# Tuning a minibinder against a bacterial A/B barrel protein

The target was a bacterial stress-response A/B barrel domain-containing protein.

Target sequence: MFSHVVIFWTDPTNPKSADLLIEGAKKYLVPIPGVKMFHIGKMVGSHRPVVDQTYQVALNLVFENKQQQDDYQVHPLHVEFVEKVFKPNCKKVVVYDFA

Starting minibinder: SLSDEELDREVEAVIREARRLRERLGRNKFAALIVMLEAMRRRRDRAEAAGIFDFWKRARALLEEGRNEEARRAFKRFASAYLDSTGARF

A model of the two together, with the target as the first chain:
């Protein structure tokens, strides 16, 4: 199993940016082969200091292995997501990969 | 550096060549290349264009020689680097 977690800081000048990001991720990324788990959602607030609350959207993907994640990255739907959804709506991204 | 007209002509040439070779390159890789070319053309980004055109020259040569797997691997390396350079590797 290969886990791919993506944390997005969306564009604060567009109040719809988080919703557009989530909508676009579902539209473009869900159909890509090799994804064993797909979950995307908005940050959930917490009083606990250890919980990072600076981001707006998190994406949680699981693949069979690293090769499937590598193939996902260069898939045309992923490139479309990057160009049409990510770039217009996000200003920062951080990735956590683990297996 | 290329004029806008020269850039458009080069993009159209790459599209035409890649379409001819798309079964050897792979349909998904062809589609991804088209998306990258169209996005670069909208931005008129000459550095991005040079990178795509340099990559295509190498890949086309491999495909013409029947070295399809090498071209497909070169595509994956290029596309990953391209996404990295835009802060979009995810």
């Amino acid at each position: 199993m290969f886990s791919h977690v993506v944390i997005f800081w969306t564009d604060p000048t567009n109040p719809k940016s988080a919703d557009l990001l989530i909508e676009g991720a579902k539209k473009y990324l869900v159909p890509i082969p090799g994804v064993k788990m797909f979950h995307i959602g908005k940050m959930v607030g917490s009083h606990r200091p250890v919980v990072d609350q600076t981001y707006q959207v998190a994406l949680n993907l699981v693949f069979e292995n690293k090769q499937q994640q590598d193939d996902y990255q260069v898939h045309p739907l992923h490139v479309e997501f990057v160009e049409k959804v990510f770039k217009p709506n996000c200003k920062k991204v951080v990735v956590y990969d683990f297996a | 550096s290329l004029s806008d007209e020269e850039l458009d002509r080069e993009v159209e040439a790459v599209i035409r060549e890649a379409r001819r070779l798309r079964e050897r390159l792979g349909r998904n890789k062809f589609a991804a290349l088209i998306v990258m070319l169209e996005a670069m053309r909208r931005r008129r980004d000459r550095a991005e264009a040079a990178g795509i055109f340099d990559f295509w020259k190498r890949a086309r040569a491999l495909l013409e020689e029947g070295r399809n797997e090498e071209a497909r691997r070169a595509f994956k390396r290029f596309a990953s680097a391209y996404l990295d350079s835009t802060g979009a590797r995810f």

All structures and outcomes here were predicted computationally, and none was checked by experiment.

## Trial 1: A88G

Binder loop residue A88 rested against target V82 and F86. The glycine variant was predicted to associate about as readily as the starting design, which remained the incumbent. G88 only grazed target H78 and V82, suggesting that the methyl group was dispensable in this setting.

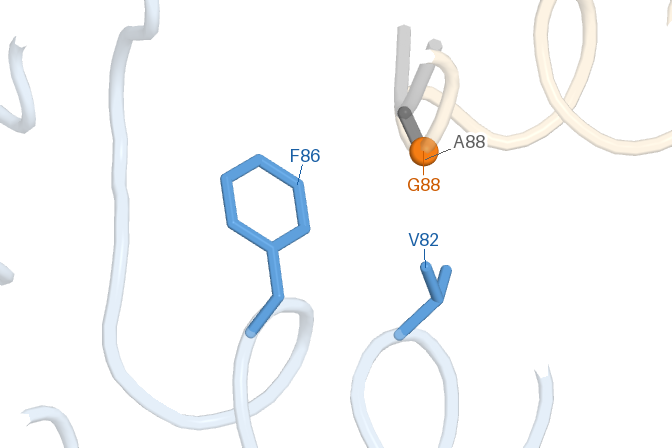
A88G beside target V82 and F86, with the old side chain gray, the new one orange and target residues blue. Here and below, any dashes link polar atoms that lie close in one sampled model; the text follows the consensus of the predictions, so the two can differ.

## Trial 2: A31I

A31, in binder helix 2, touched target P76. Predicted binding deteriorated with isoleucine, so alanine stayed. The variant could not be placed reliably on the target; perhaps a side chain branching so near the backbone fitted poorly.

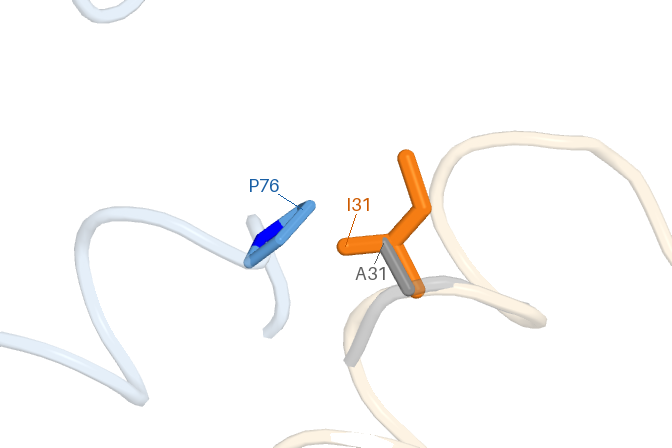
A31I beside target P76.

## Trial 3: N28W, R43P and K76R

In binder helix 2, N28 touched target P76, while R43 formed a salt bridge with target E83 near target K87. K76, in binder helix 4, paired with target D71. The triple mutant was predicted to bind less well and was dropped. Its placement was uncertain. Proline can disrupt a helix, but no mutation could be blamed individually.

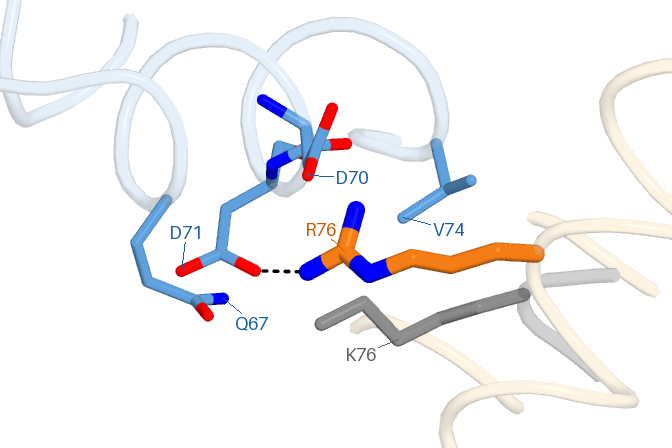
K76R with target Q67, D70, D71 and V74.

## Trial 4: F90V

The binder's terminal F90 nestled against target V6, F8, F81, V82, F86 and V93, its backbone hydrogen-bonded to H78. Valine tightened the predicted hold, and this variant became the incumbent.

V90 kept that packing except for target V82, and its backbone bonded instead to target H4 and Y72. Binder L83 also reached target Q73. A smaller hydrophobic residue may have let the tail settle more comfortably.

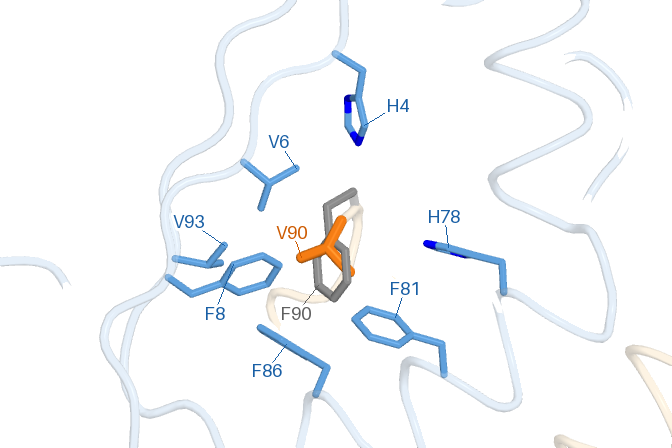
F90V among target H4, V6, F8, H78, F81, F86 and V93.

## Trial 5: K29Y

K29, in binder helix 2, had no consistent target contact. Tyrosine made predicted binding far better and was carried forward.

Y29 met target P76. Binder A32 gained target V79, binder V35 shifted from V79 to target E83 and K84, and binder A31 and A39 lost their packing. The benefit may have come from this rearrangement or from removing lysine's charge.

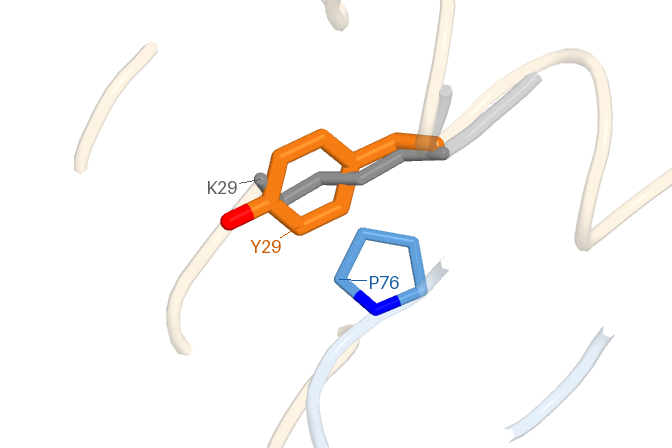
K29Y beside target P76, with the old binder laid onto the new pose.

## Trial 6: A88G

In the incumbent, binder A88 packed only against target V82. The glycine variant was predicted to associate far less readily and was set aside.

G88 merely brushed target Q73, H78 and V82. Binder F75 lost target V79 and binder V90 lost target V6, although binder T86 gained hydrogen bonds to target K87. Added flexibility may have unsettled this particular tail arrangement.

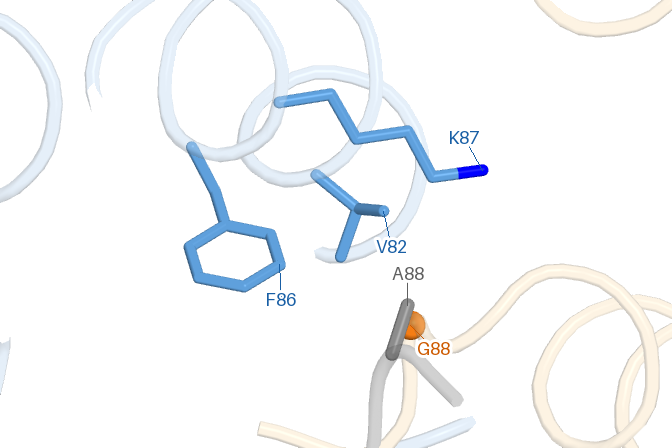
A88G with target V82, F86 and K87.

## Trial 7: Y29I, A32V and Y82N

Binder Y29 and A32 both touched target P76, with A32 also reaching target V79. Y82, in binder helix 4, packed against and hydrogen-bonded to target E83. Predicted binding deteriorated sharply, and the incumbent stood. No dependable pose emerged, so contacts could not explain the loss or apportion it.

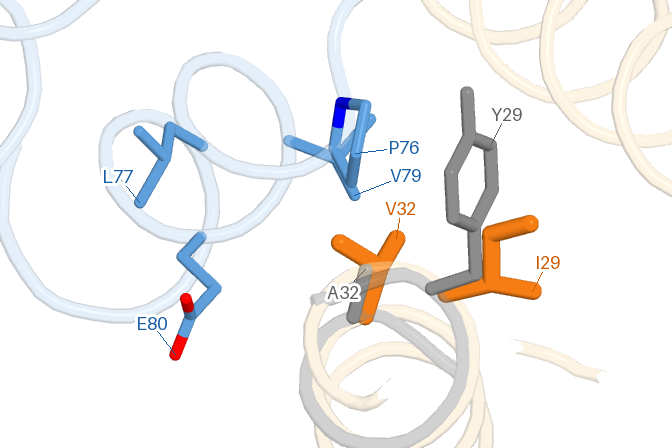
A32V and Y29I near target P76, L77, V79 and E80, with the variant laid onto the earlier design's pose.

## Trial 8: F30A, S80L and A88G

On the binder, F30 in helix 2 had no stable target contact, S80 in helix 4 grazed target V74, and A88 touched target V82. Together the mutations improved predicted binding, and all were kept.

L80 packed against target D70, Q73 and V74, while A30 stayed uninvolved and G88 made only glancing contacts. Helix 2 contacts shifted too, with binder Y29 moving from target P76 to V74. Leucine's added packing plausibly helped, but this trial did not isolate it.

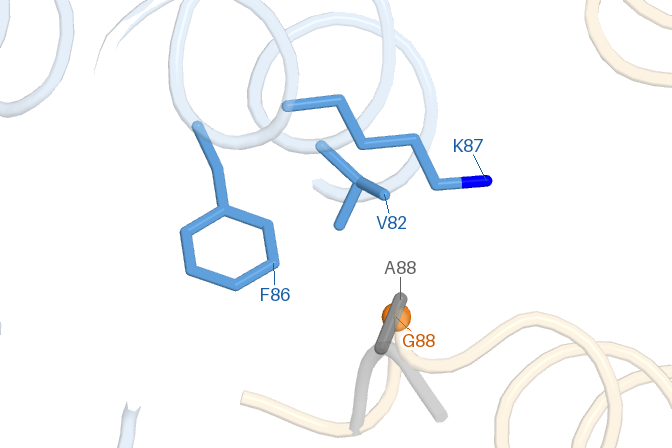
A88G near target V82, F86 and K87.

## Trial 9: A79G

A79, in binder helix 4, sat against target V74. Glycine left the predicted hold about as it was, so alanine stayed. G79 scarcely reached V74, but gains elsewhere, including binder M36 against target V79 and binder L83 against target V82, may have compensated.

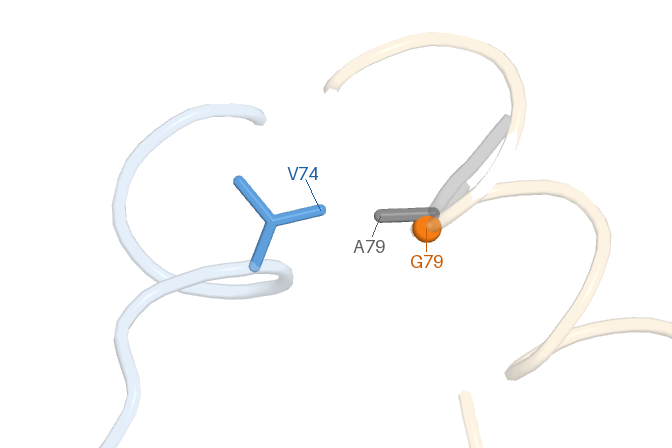
A79G beside target V74.

## Trial 10: Y29V

Binder Y29 leaned on target V74. Valine made little difference to predicted binding, and tyrosine was retained. V29 had no lasting target contact, suggesting that the ring's packing was dispensable here and that trial 5 may have owed more to losing lysine.

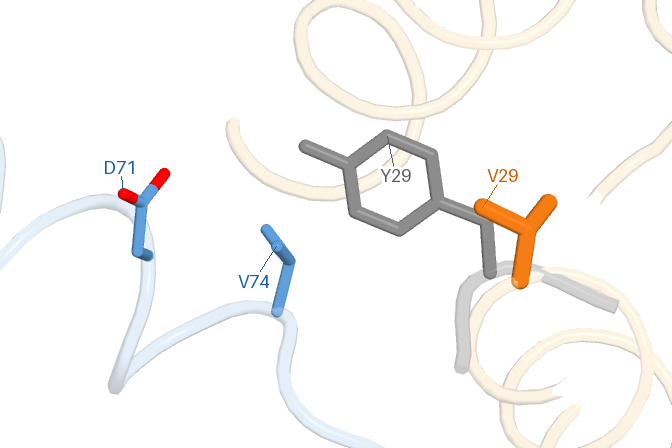
Y29V with target D71 and V74.

## Trial 11: L83R

L83, in binder helix 4, packed against target Q73. The arginine variant was predicted to associate far less readily and was discarded. R83 hydrogen-bonded to target H78 and the Q73 backbone, and touched V79. Those bonds probably failed to repay the cost of partly burying a charge.

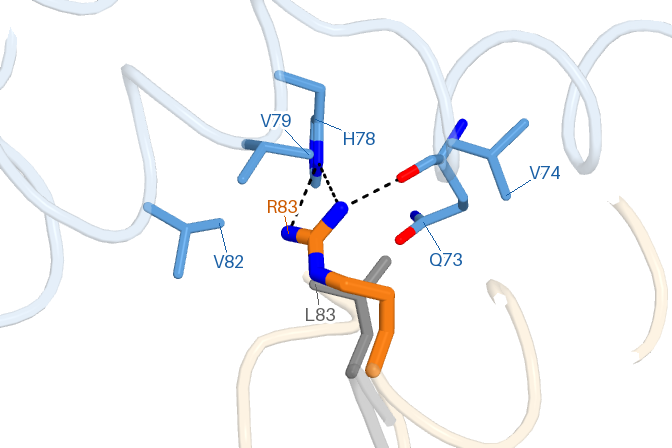
L83R among target Q73, V74, H78, V79 and V82.

## Trial 12: L80H, T86W and R89Y

Binder L80 touched target D70, Q73 and V74, and binder T86, also in helix 4, made a backbone hydrogen bond to target K87. Binder loop residue R89 formed a salt bridge with target D70, touched Q73 and lay near the like-charged K66. Predicted binding deteriorated greatly, and none of the mutations was kept.

H80 retained leucine's partners, W86 packed against target K87, and Y89 spread across target H4, Q69, Q73, V95 and D97. However, the salt bridge vanished, as did binder V90's backbone bonds to target Q73 and H78. Those losses may have outweighed the gains, though the individual effects were unresolved.

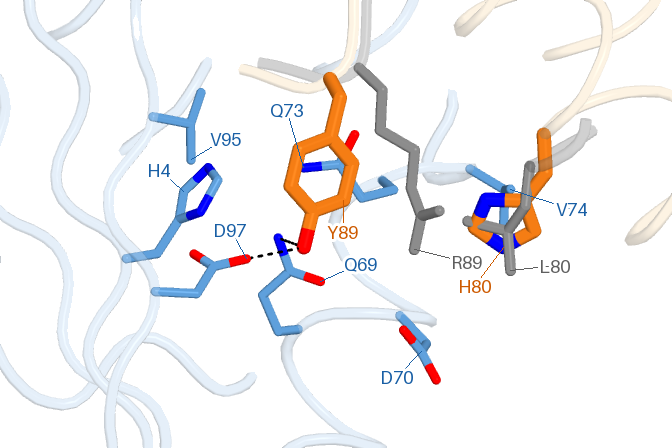
R89Y and L80H with target H4, Q69, D70, Q73, V74, V95 and D97.

## Trial 13: Y29W

Binder Y29 lay against target V74. Tryptophan was predicted to render the binder far weaker, so tyrosine stayed. W29 still touched V74, leaving the result unexplained by contacts, though the larger ring may have been hard to accommodate.

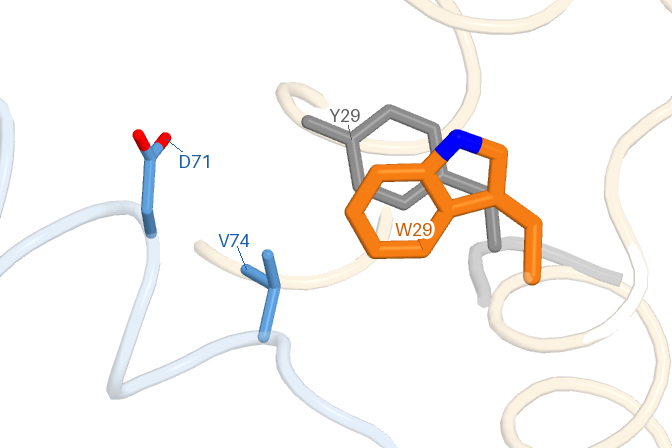
Y29W with target D71 and V74.

## Trial 14: V90R

Binder V90 packed against target F86 and V93, with backbone hydrogen bonds to Q73 and H78. Arginine left the predicted hold far looser and was rejected. R90 kept those contacts, adding target F81 and backbone bonds to H4 and Y72. Placing a charge in this hydrophobic patch likely cost more than the additions returned.

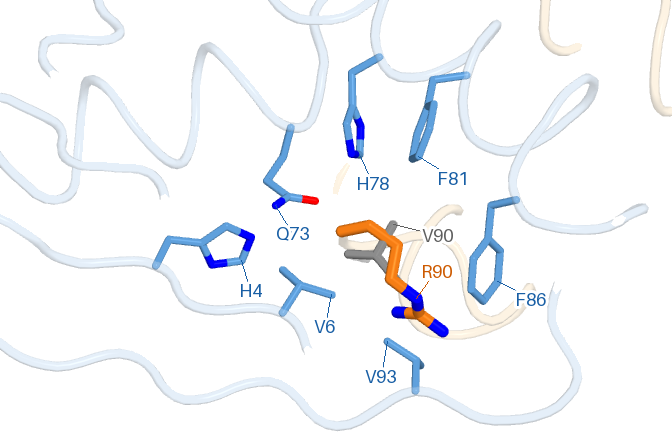
V90R among target H4, V6, Q73, H78, F81, F86 and V93.

## Trial 15: L80V

Binder L80 spanned target D70, Q73 and V74. Valine made predicted binding worse, so leucine remained. V80 only skimmed V74, and target D70 lost both its packing with binder K76 and its salt bridge with binder R89. Valine was probably too short to fill this space.

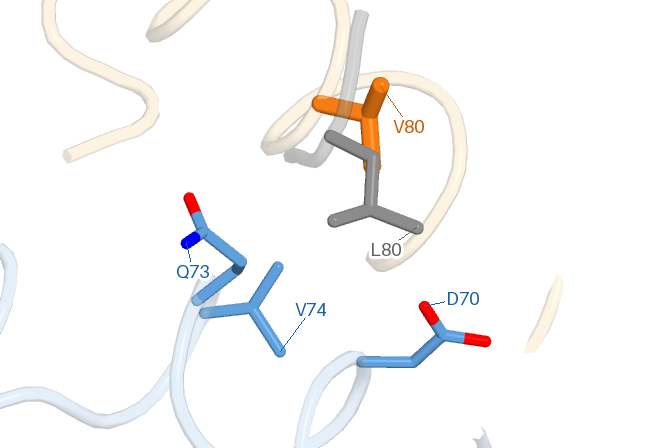
L80V with target D70, Q73 and V74.

## Trial 16: A31R

Binder A31 touched target P76. The arginine variant was predicted to associate about as readily as the incumbent, which stood. R31 still packed against P76. Unlike isoleucine, arginine is unbranched near the backbone, which may have let it fit while turning its charge toward water.

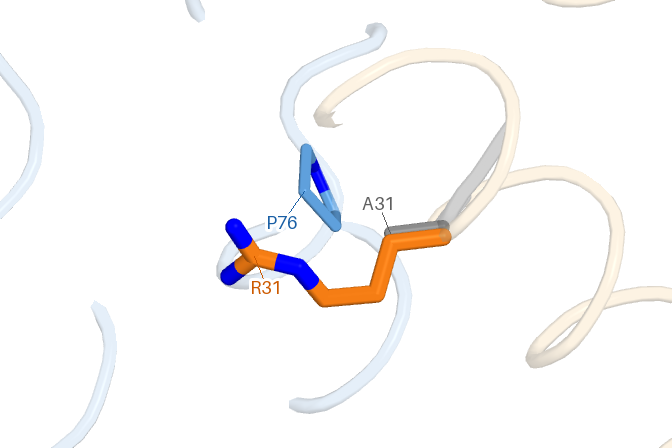
A31R beside target P76.

## The best design

The best design came from trial 8 and carried K29Y, F30A, S80L, A88G and F90V. It was predicted to bind far better than the start, with a confidently modelled interface.

Final sequence: SLSDEELDREVEAVIREARRLRERLGRNYAAALIVMLEAMRRRRDRAEAAGIFDFWKRARALLEEGRNEEARRAFKRFALAYLDSTGGRV

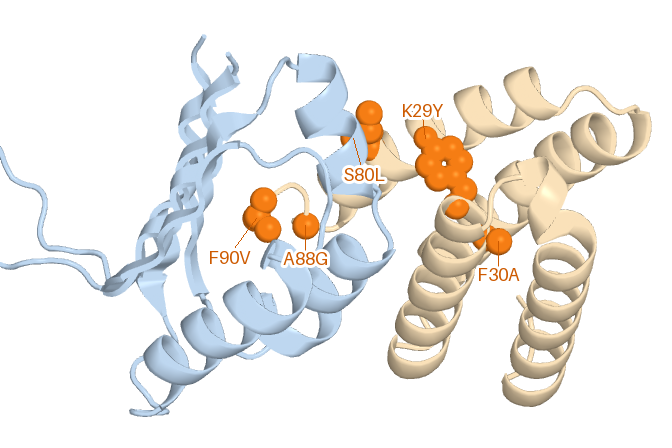
The final complex, with the target pale blue, the binder pale orange and side chains that differ from the start as orange spheres.

## What this target wants from a binder

The predictions favored moderately sized hydrophobic side chains at key binder positions: valine at 90 against target F86 and V93, leucine at 80 across target D70, Q73 and V74, and leucine at 83 against target Q73. Binder N28, A31, A32 and V35 covered target P76, V79 and E80, while binder R43, K76 and R89 formed salt bridges with target E83, D71 and D70, respectively. None of those bridges was tested alone.

Binder position 29 accepted tyrosine or valine, 31 accepted alanine or arginine, and 79 accepted alanine or glycine. Glycine at 88 depended on the surrounding sequence. The predictions disfavored lysine or tryptophan at 29, isoleucine at 31 and valine at 80. They also strongly disfavored arginine at 83 or 90, even though it added hydrogen bonds.